Mutating a minibinder against a Xanthomonas DUF6984 protein

The target is a DUF6984 family protein from Xanthomonas campestris: MNMRALYEFEKNLIDRVAESISGEAGVQLRLDARAASAVDCYSDYSKVSFIIDGYERPLYRGQRQFPAEIRAFDSDEEELTLNLYGDSNGRLFELEVIRWGGGQVISPRWDSLSIF

The starting minibinder is: MDYDEEEYERILKKYMKELVEYLEEEPGFKIDEEDYDELYEIVKFNVDRRLKHNRDDIDEEELEDTVQRIVRQVAKMIKRAGDVREFLKKVFK

Predicted structure:
Amino acid sequence: MNMRALYEFEKNLIDRVAESISGEAGVQLRLDARAASAVDCYSDYSKVSFIIDGYERPLYRGQRQFPAEIRAFDSDEEELTLNLYGDSNGRLFELEVIRWGGGQVISPRWDSLSIF
Amino acid sequence: MDYDEEEYERILKKYMKELVEYLEEEPGFKIDEEDYDELYEIVKFNVDRRLKHNRDDIDEEELEDTVQRIVRQVAKMIKRAGDVREFLKKVFK
């Protein structure tokens, strides 16, 4: 398991999701992003797990998607759906990238990112 | 604390039925068995990936939420592709 710093596009994505969430939940998500390291779970960019410095996750984490619809386009213009998840305490947990036509995620065009 | 294979299959079929009903709202359009099986495979693959690659056990409510969410996302992709078969062509058909 190799931990890395978040890429700038990951920080931007999380910040934009946090902006769409009013109140303490959005603030916490921004704080989590500042304290997080990332783990690439697969060789393609289909799943990133986050580890928050100084935070011990509950044994049962749950899967709670932050309430944002996130879209991007892969390098071959196939649409990607991105899902940002929190754990049962609402803390930054995981980024999932789905290429619905199957196959591996190739190379997302991060300037195509849309959040609704 | 968890769900069994029978409950998993039941939930998948429940929301696949919902997907089919949504797609068949278009007059004169019907999903044939081959298209249904391929859609089912796509949905199941993505649900399996979400569930099996998490490190936590999940309960039936979380499974149902996951299946429903993935089915809705597939519906959006099909609408964007223009029809079911165009969407399926992009997946190794």

Every structure and binding effect described here comes from computed models of the complex, and none has been measured.

The first mutant combines E62Q and K90R. Binder Glu62, on helix 3, rests against target Gly62 and hydrogen bonds to the backbone of Gln63, while Lys90, on helix 4, grazes target Glu78. Does predicted binding survive intact? Yes, it stays about level. The mutant cannot be placed reliably on the target, so its contacts are unknown. The starting design remains the parent, the best design so far and the base for further mutations.

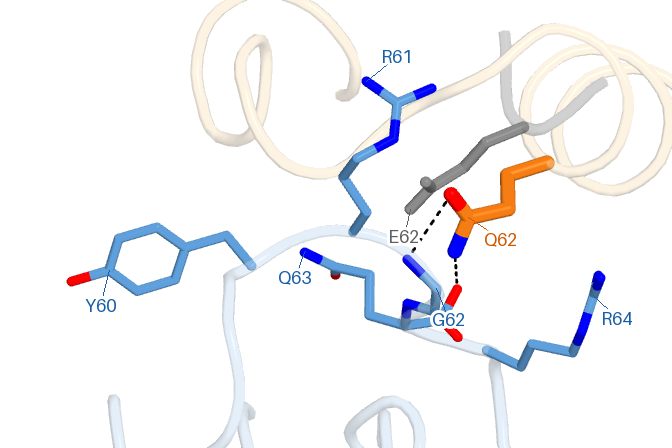
E62Q near target Gly62 and Gln63, with the old side chain gray, the new one orange and target residues blue. Dashes in these pictures mark polar contacts in a single prediction; the discussion ignores those that don't recur across predictions.

Next come R55Y and Q73F. The binder's loop residue Arg55 has no steady contact, whereas Gln73, on helix 3, lies against target Thr81 and Trp100 and hydrogen bonds to Asn83. Does the pair weaken or strengthen the predicted grip? It weakens it and is dropped. The pose is uncertain, but a phenylalanine side chain cannot make glutamine's hydrogen bond, a plausible cost.

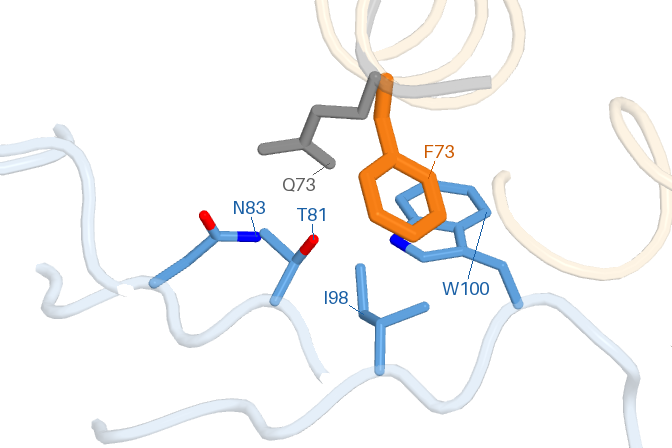
Q73F laid onto the parent's pose, among target Thr81, Asn83, Ile98 and Trp100.

R49E and R50S alter helix 2. Binder Arg49 brushes target Ser46, while Arg50 hydrogen bonds to target Gln63, leans on Tyr85 and forms a salt bridge with Glu94. Is this likely to hurt the interaction? Yes, it is predicted to, and the parent stays. No dependable pose emerges. Removing two positive charges and adding a negative one may suit this partly acidic surface poorly.

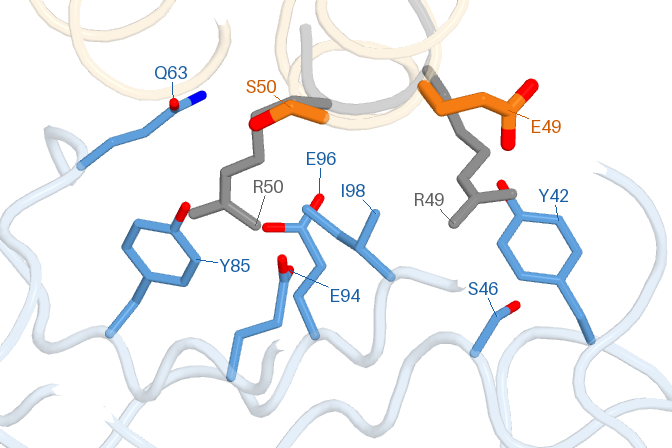
R49E and R50S laid onto the parent's pose, near target Ser46, Gln63, Tyr85 and Glu94.

R49G removes the side chain that brushes target Ser46. Its companion, R80H, replaces a helix 3 arginine that pairs with target Glu79 but sits near the similarly charged Arg71. Do they favor or disfavor modelled binding? They do neither, and are not kept. The new contacts are unresolved, though the result suggests that neither binder arginine is essential here.

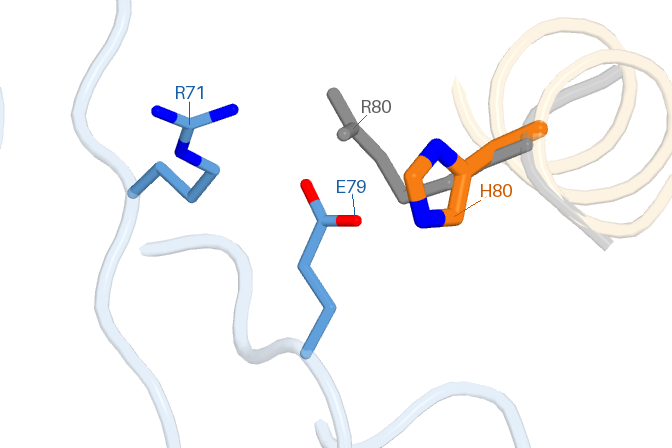
R80H laid onto the parent's pose, beside target Arg71 and Glu79.

R50S returns with D56P, replacing the arginine that meets target Gln63, Tyr85 and Glu94 and a loop aspartate that skims target Tyr60. Does predicted binding improve? No, the effect is roughly neutral, so the parent stands. Binder Ser50 hydrogen bonds to target Glu96, and binder Arg55 settles against Tyr60, perhaps compensating for the missing arginine. Serine's acceptance here casts suspicion on R49E in the earlier pairing.

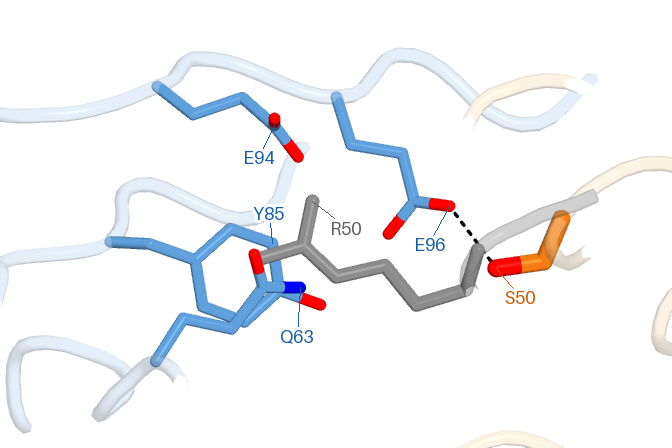
R50S with target Gln63, Tyr85, Glu94 and Glu96.

R50A trims the same arginine, while V91Y enlarges a helix 4 valine lying against target Trp100 and Gly101. In the model, does this tighten or loosen the complex? Neither, and the parent is retained. Without a trustworthy pose, the tyrosine's fit is unknown, but binder Arg50 again looks replaceable despite its many contacts.

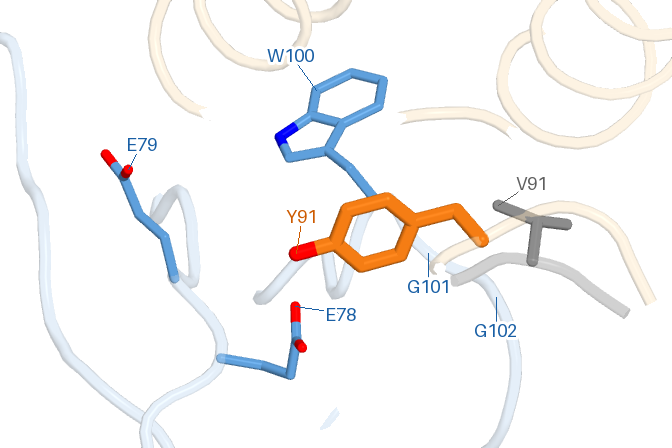
V91Y laid onto the parent's pose, near target Glu79, Trp100 and Gly101.

N46H changes a helix 2 asparagine that touches target Trp100. With it, H53D replaces a loop histidine that lies against target Tyr42 and Lys47 and hydrogen bonds with both. Does predicted binding survive? Yes, and it improves, making this the new parent. Binder His46 keeps the Trp100 contact, Asp53 forms a salt bridge with target Lys47, and binder Asn54 now meets target Gln63. The charge pair could be responsible, as could setting a ring against the tryptophan.

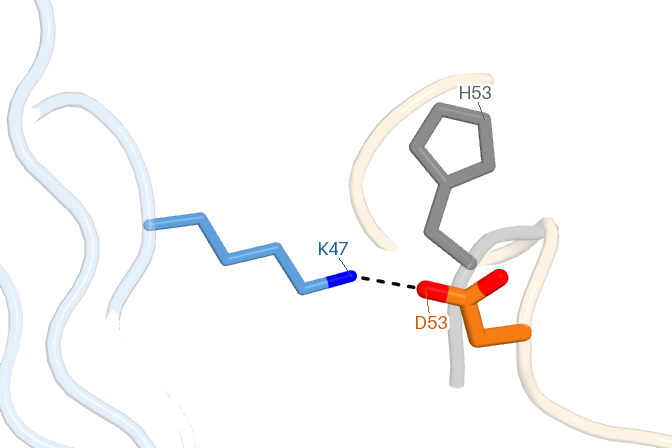
H53D beside target Lys47, with the old binder laid onto the new pose.

The next pair is I58H and E62N. The binder's loop residue Ile58 lightly touches target Gly62 and Gln63, and in this parent Glu62 forms a salt bridge with target Arg64. Is the modelled grip weaker or stronger? Weaker, so both are discarded. His58 finds no steady partner, Asn62 lies against target Tyr60, and the salt bridges from binder Arg50 to target Glu96 and binder Asp53 to target Lys47 disappear. Since E62Q was tolerated earlier, this wider rearrangement may matter more than the charge at 62.

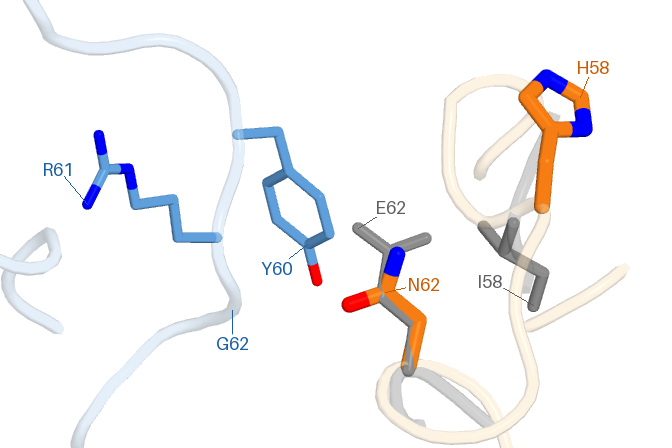
E62N and I58H near target Tyr60, Arg61 and Gly62, with the old binder laid onto the new pose.

L51M and K52L sit on helix 2, where Leu51 has no lasting target contact and Lys52 just reaches target Tyr42. Are they likely to hurt? No, the predicted interaction stays about the same, and so the parent is kept. Met51 grazes target Gln63, and Leu52 has no stable partner. Elsewhere, gained hydrogen bonds may offset lost packing and a lost salt bridge.

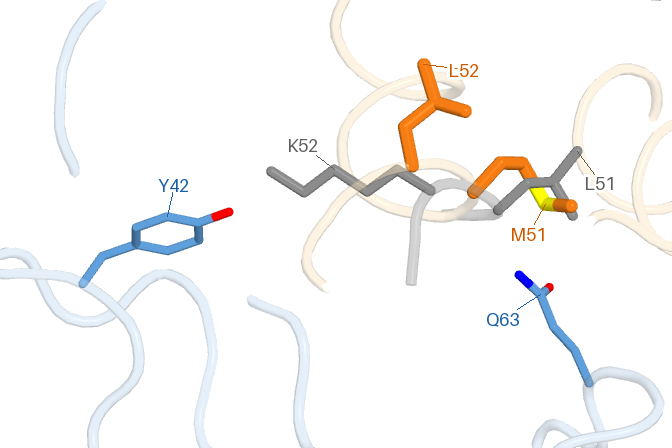
L51M and K52L with target Tyr42 and Gln63.

Now R49K accompanies R50S. In this parent, Arg49 rests on target Tyr42 and hydrogen bonds to Ser46, while Arg50 engages target Gln63, Tyr85, Glu94 and Glu96. Does the pair favor or disfavor predicted binding? It favors it and becomes the parent.

The binder shifts on the target. Lys49 forms a salt bridge with target Asp44, a backbone hydrogen bond with Tyr42 and a hydrogen bond to the backbone of Gly103. Ser50 makes backbone hydrogen bonds with target Tyr42 and Lys47. Binder Asp65 and Arg69 gain hydrogen bonds to target Tyr60, while binder Asp53 trades its salt bridge for packing against Tyr42. R50S brought no gain in earlier pairings, so the benefit probably depends on Lys49, the changed parent or both.

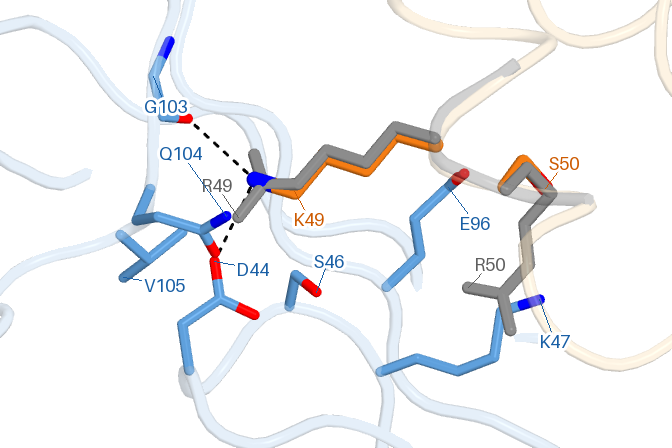
R49K and R50S near target Asp44, Lys47 and Gly103, with the old binder laid onto the new pose.

I42S and Q73D follow. Binder Ile42, on helix 2, skims target Trp100, and Gln73 now hydrogen bonds to target Gln65 and Asn83 while lying against Ile98 and Trp100. Does predicted binding improve? No, it becomes far worse, and the parent stays. Asp73 retains only the Asn83 and Trp100 contacts, Ser42 has no steady partner, and some contacts with target Tyr60 go. A shorter, charged side chain may be costly beside these hydrophobic residues, though I42S could share the blame.

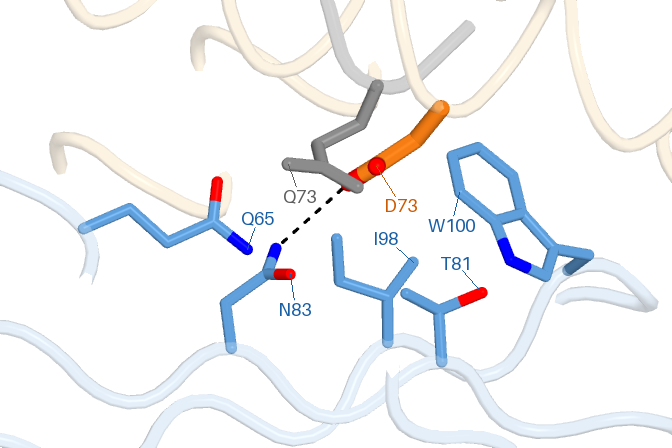
Q73D among target Gln65, Asn83, Ile98 and Trp100.

Q73F replaces that same glutamine, this time with R80K at the arginine near target Arg71 and Glu79. Does the modelled complex tighten or loosen? It loosens greatly, and the mutant is set aside. Lys80 preserves the salt bridge to Glu79. Phe73 presses against target Thr81 and Ile98 but lacks glutamine's hydrogen bonds and Trp100 contact. Position 80 tolerated histidine earlier, so the phenylalanine is the likelier cause.

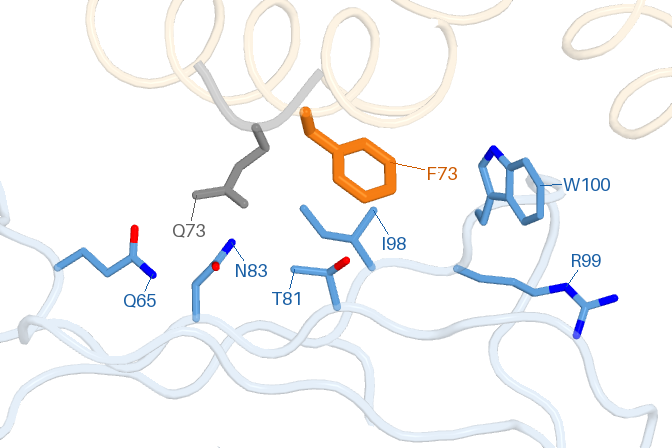
Q73F among target Thr81, Asn83, Ile98 and Trp100.

F87I and K93F alter the binder's far end. Phe87, on helix 4, sits against target Trp100, and the terminal Lys93 pairs with target Glu78. Does predicted binding come through intact? No, it weakens sharply, and neither is kept. The mutant's placement is unreliable, but losing an aromatic neighbor for the tryptophan, a salt bridge or both could explain the drop.

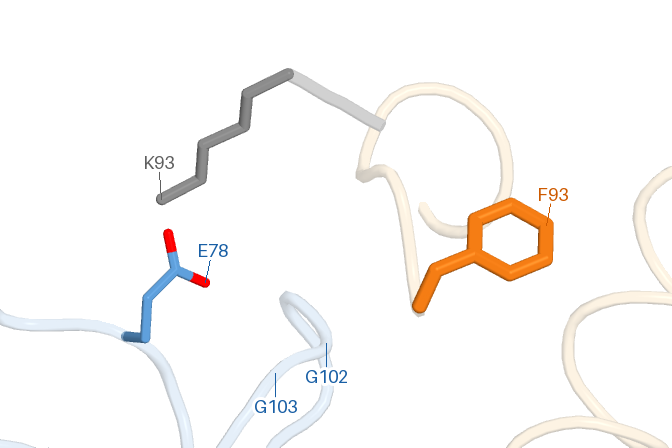
K93F laid onto the parent's pose, near target Glu78, Gly102 and Gly103.

R69Q and Q73I both fall on helix 3. Binder Arg69 hydrogen bonds to target Tyr60 and lies along Gln63 and Tyr85, while Gln73 bonds to target Gln65 and Asn83. Do they weaken or strengthen the computed grip? They weaken it severely, leaving the parent in place. There is no clear pose to inspect. Isoleucine lacks glutamine's polar amide, and shortening residue 69 may remove further support.

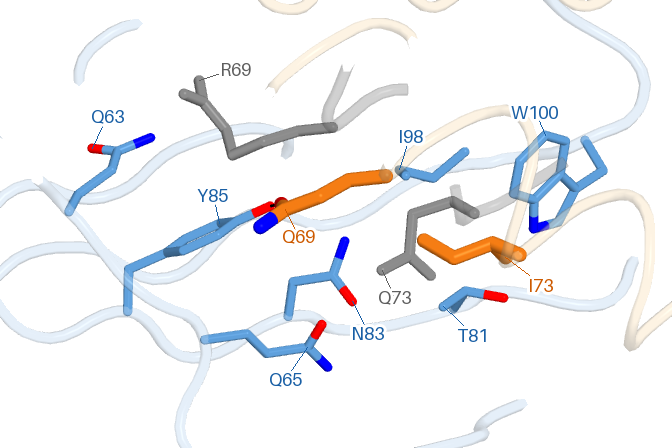
R69Q and Q73I with target Gln63, Gln65, Asn83, Tyr85 and Trp100.

K49N replaces the binder lysine that links to target Tyr42, Asp44 and Gly103, and F87M replaces the ring beside target Trp100. Is this likely to hurt? Yes, predicted binding is far worse, and the mutant is dropped. Its pose is uncertain, but asparagine cannot form the Asp44 salt bridge and methionine has no aromatic face. Glycine was tolerated at 49 in the starting design, so any need for lysine may belong to the shifted pose.

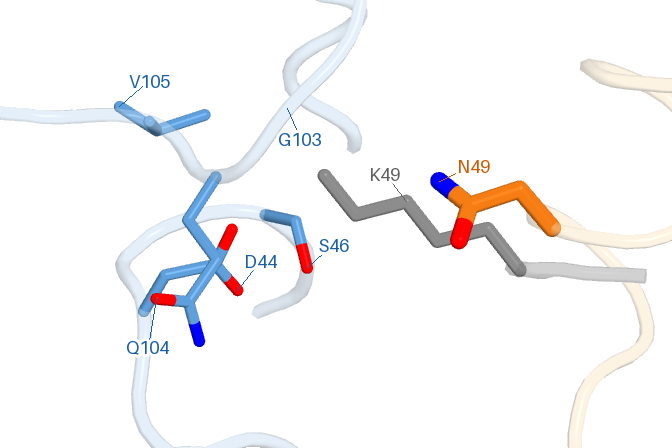
K49N near target Asp44, Ser46 and Gly103.

I70M and M77E change helix 3, where Ile70 only grazes target Glu96 and Ile98, and Met77 rests on target Trp100. Do they favor or disfavor modelled binding? They favor it, and both are kept. Met70 packs against Ile98, perhaps thanks to its longer, flexible chain. Glu77 still touches Trp100 and adds a hydrogen bond to target Thr81, despite the nearby negative charge of Glu79. Binder Arg80 gains packing against target Arg71, while Gln73 loses its contacts with target Gln65 and Ile98. Either mutation could be driving the gain.

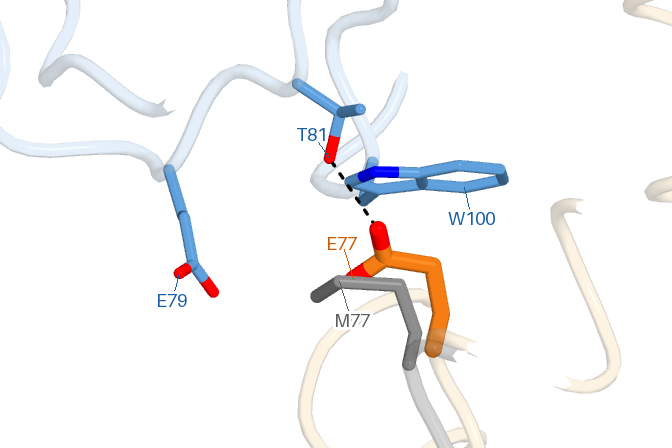
M77E with target Glu79, Thr81 and Trp100.

This last mutant is the best design overall, carrying N46H, R49K, R50S, H53D, I70M and M77E. It is predicted to bind far better than the starting design, and its interface is modelled with confidence. Its sequence is: MDYDEEEYERILKKYMKELVEYLEEEPGFKIDEEDYDELYEIVKFHVDKSLKDNRDDIDEEELEDTVQRMVRQVAKEIKRAGDVREFLKKVFK

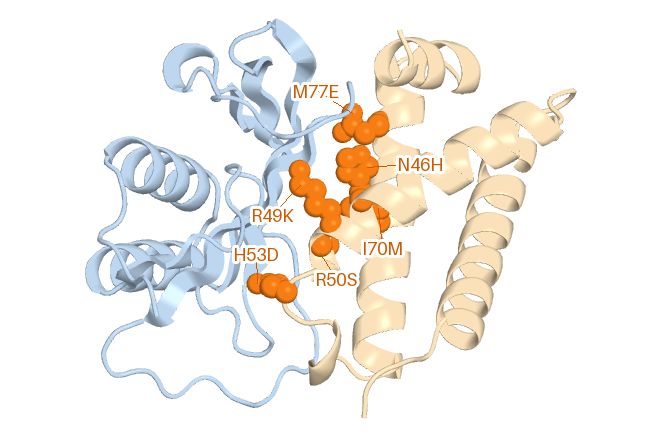
The final complex, with the target pale blue, the binder pale orange and side chains that differ from the start as orange spheres.

The predictions favor a binder that surrounds target Trp100 and covers nearby Ile98. Binder Ile42, His46, Gln73, Val74, Glu77, Phe87 and Val91 all meet the tryptophan, while His46 and Met70 reach the isoleucine. Hydrophobic and ring-shaped side chains suit this patch, alongside polar ones at 73 and 77 that can pack while hydrogen bonding to target Asn83 and Thr81.

Around that patch, the models favor a lysine at binder position 49 facing target Asp44, with a small serine at 50 and an aspartate at 53 by target Tyr42. Binder Asp65 and Arg69 supply hydrogen bonds to target Tyr60, and lysines at 76, 90 and 93 pair with target Glu69, Glu79 and Glu78, respectively.

Because the mutations came in pairs, advice on any single position is an inference. The clearest is to keep binder Gln73, since every mutant with an aromatic, branched or acidic replacement is predicted to bind worse. The predictions also argue against losing the ring at 87, putting an acid at 49 or, in the final pose, removing the positive side chains at 49, 69 and 93.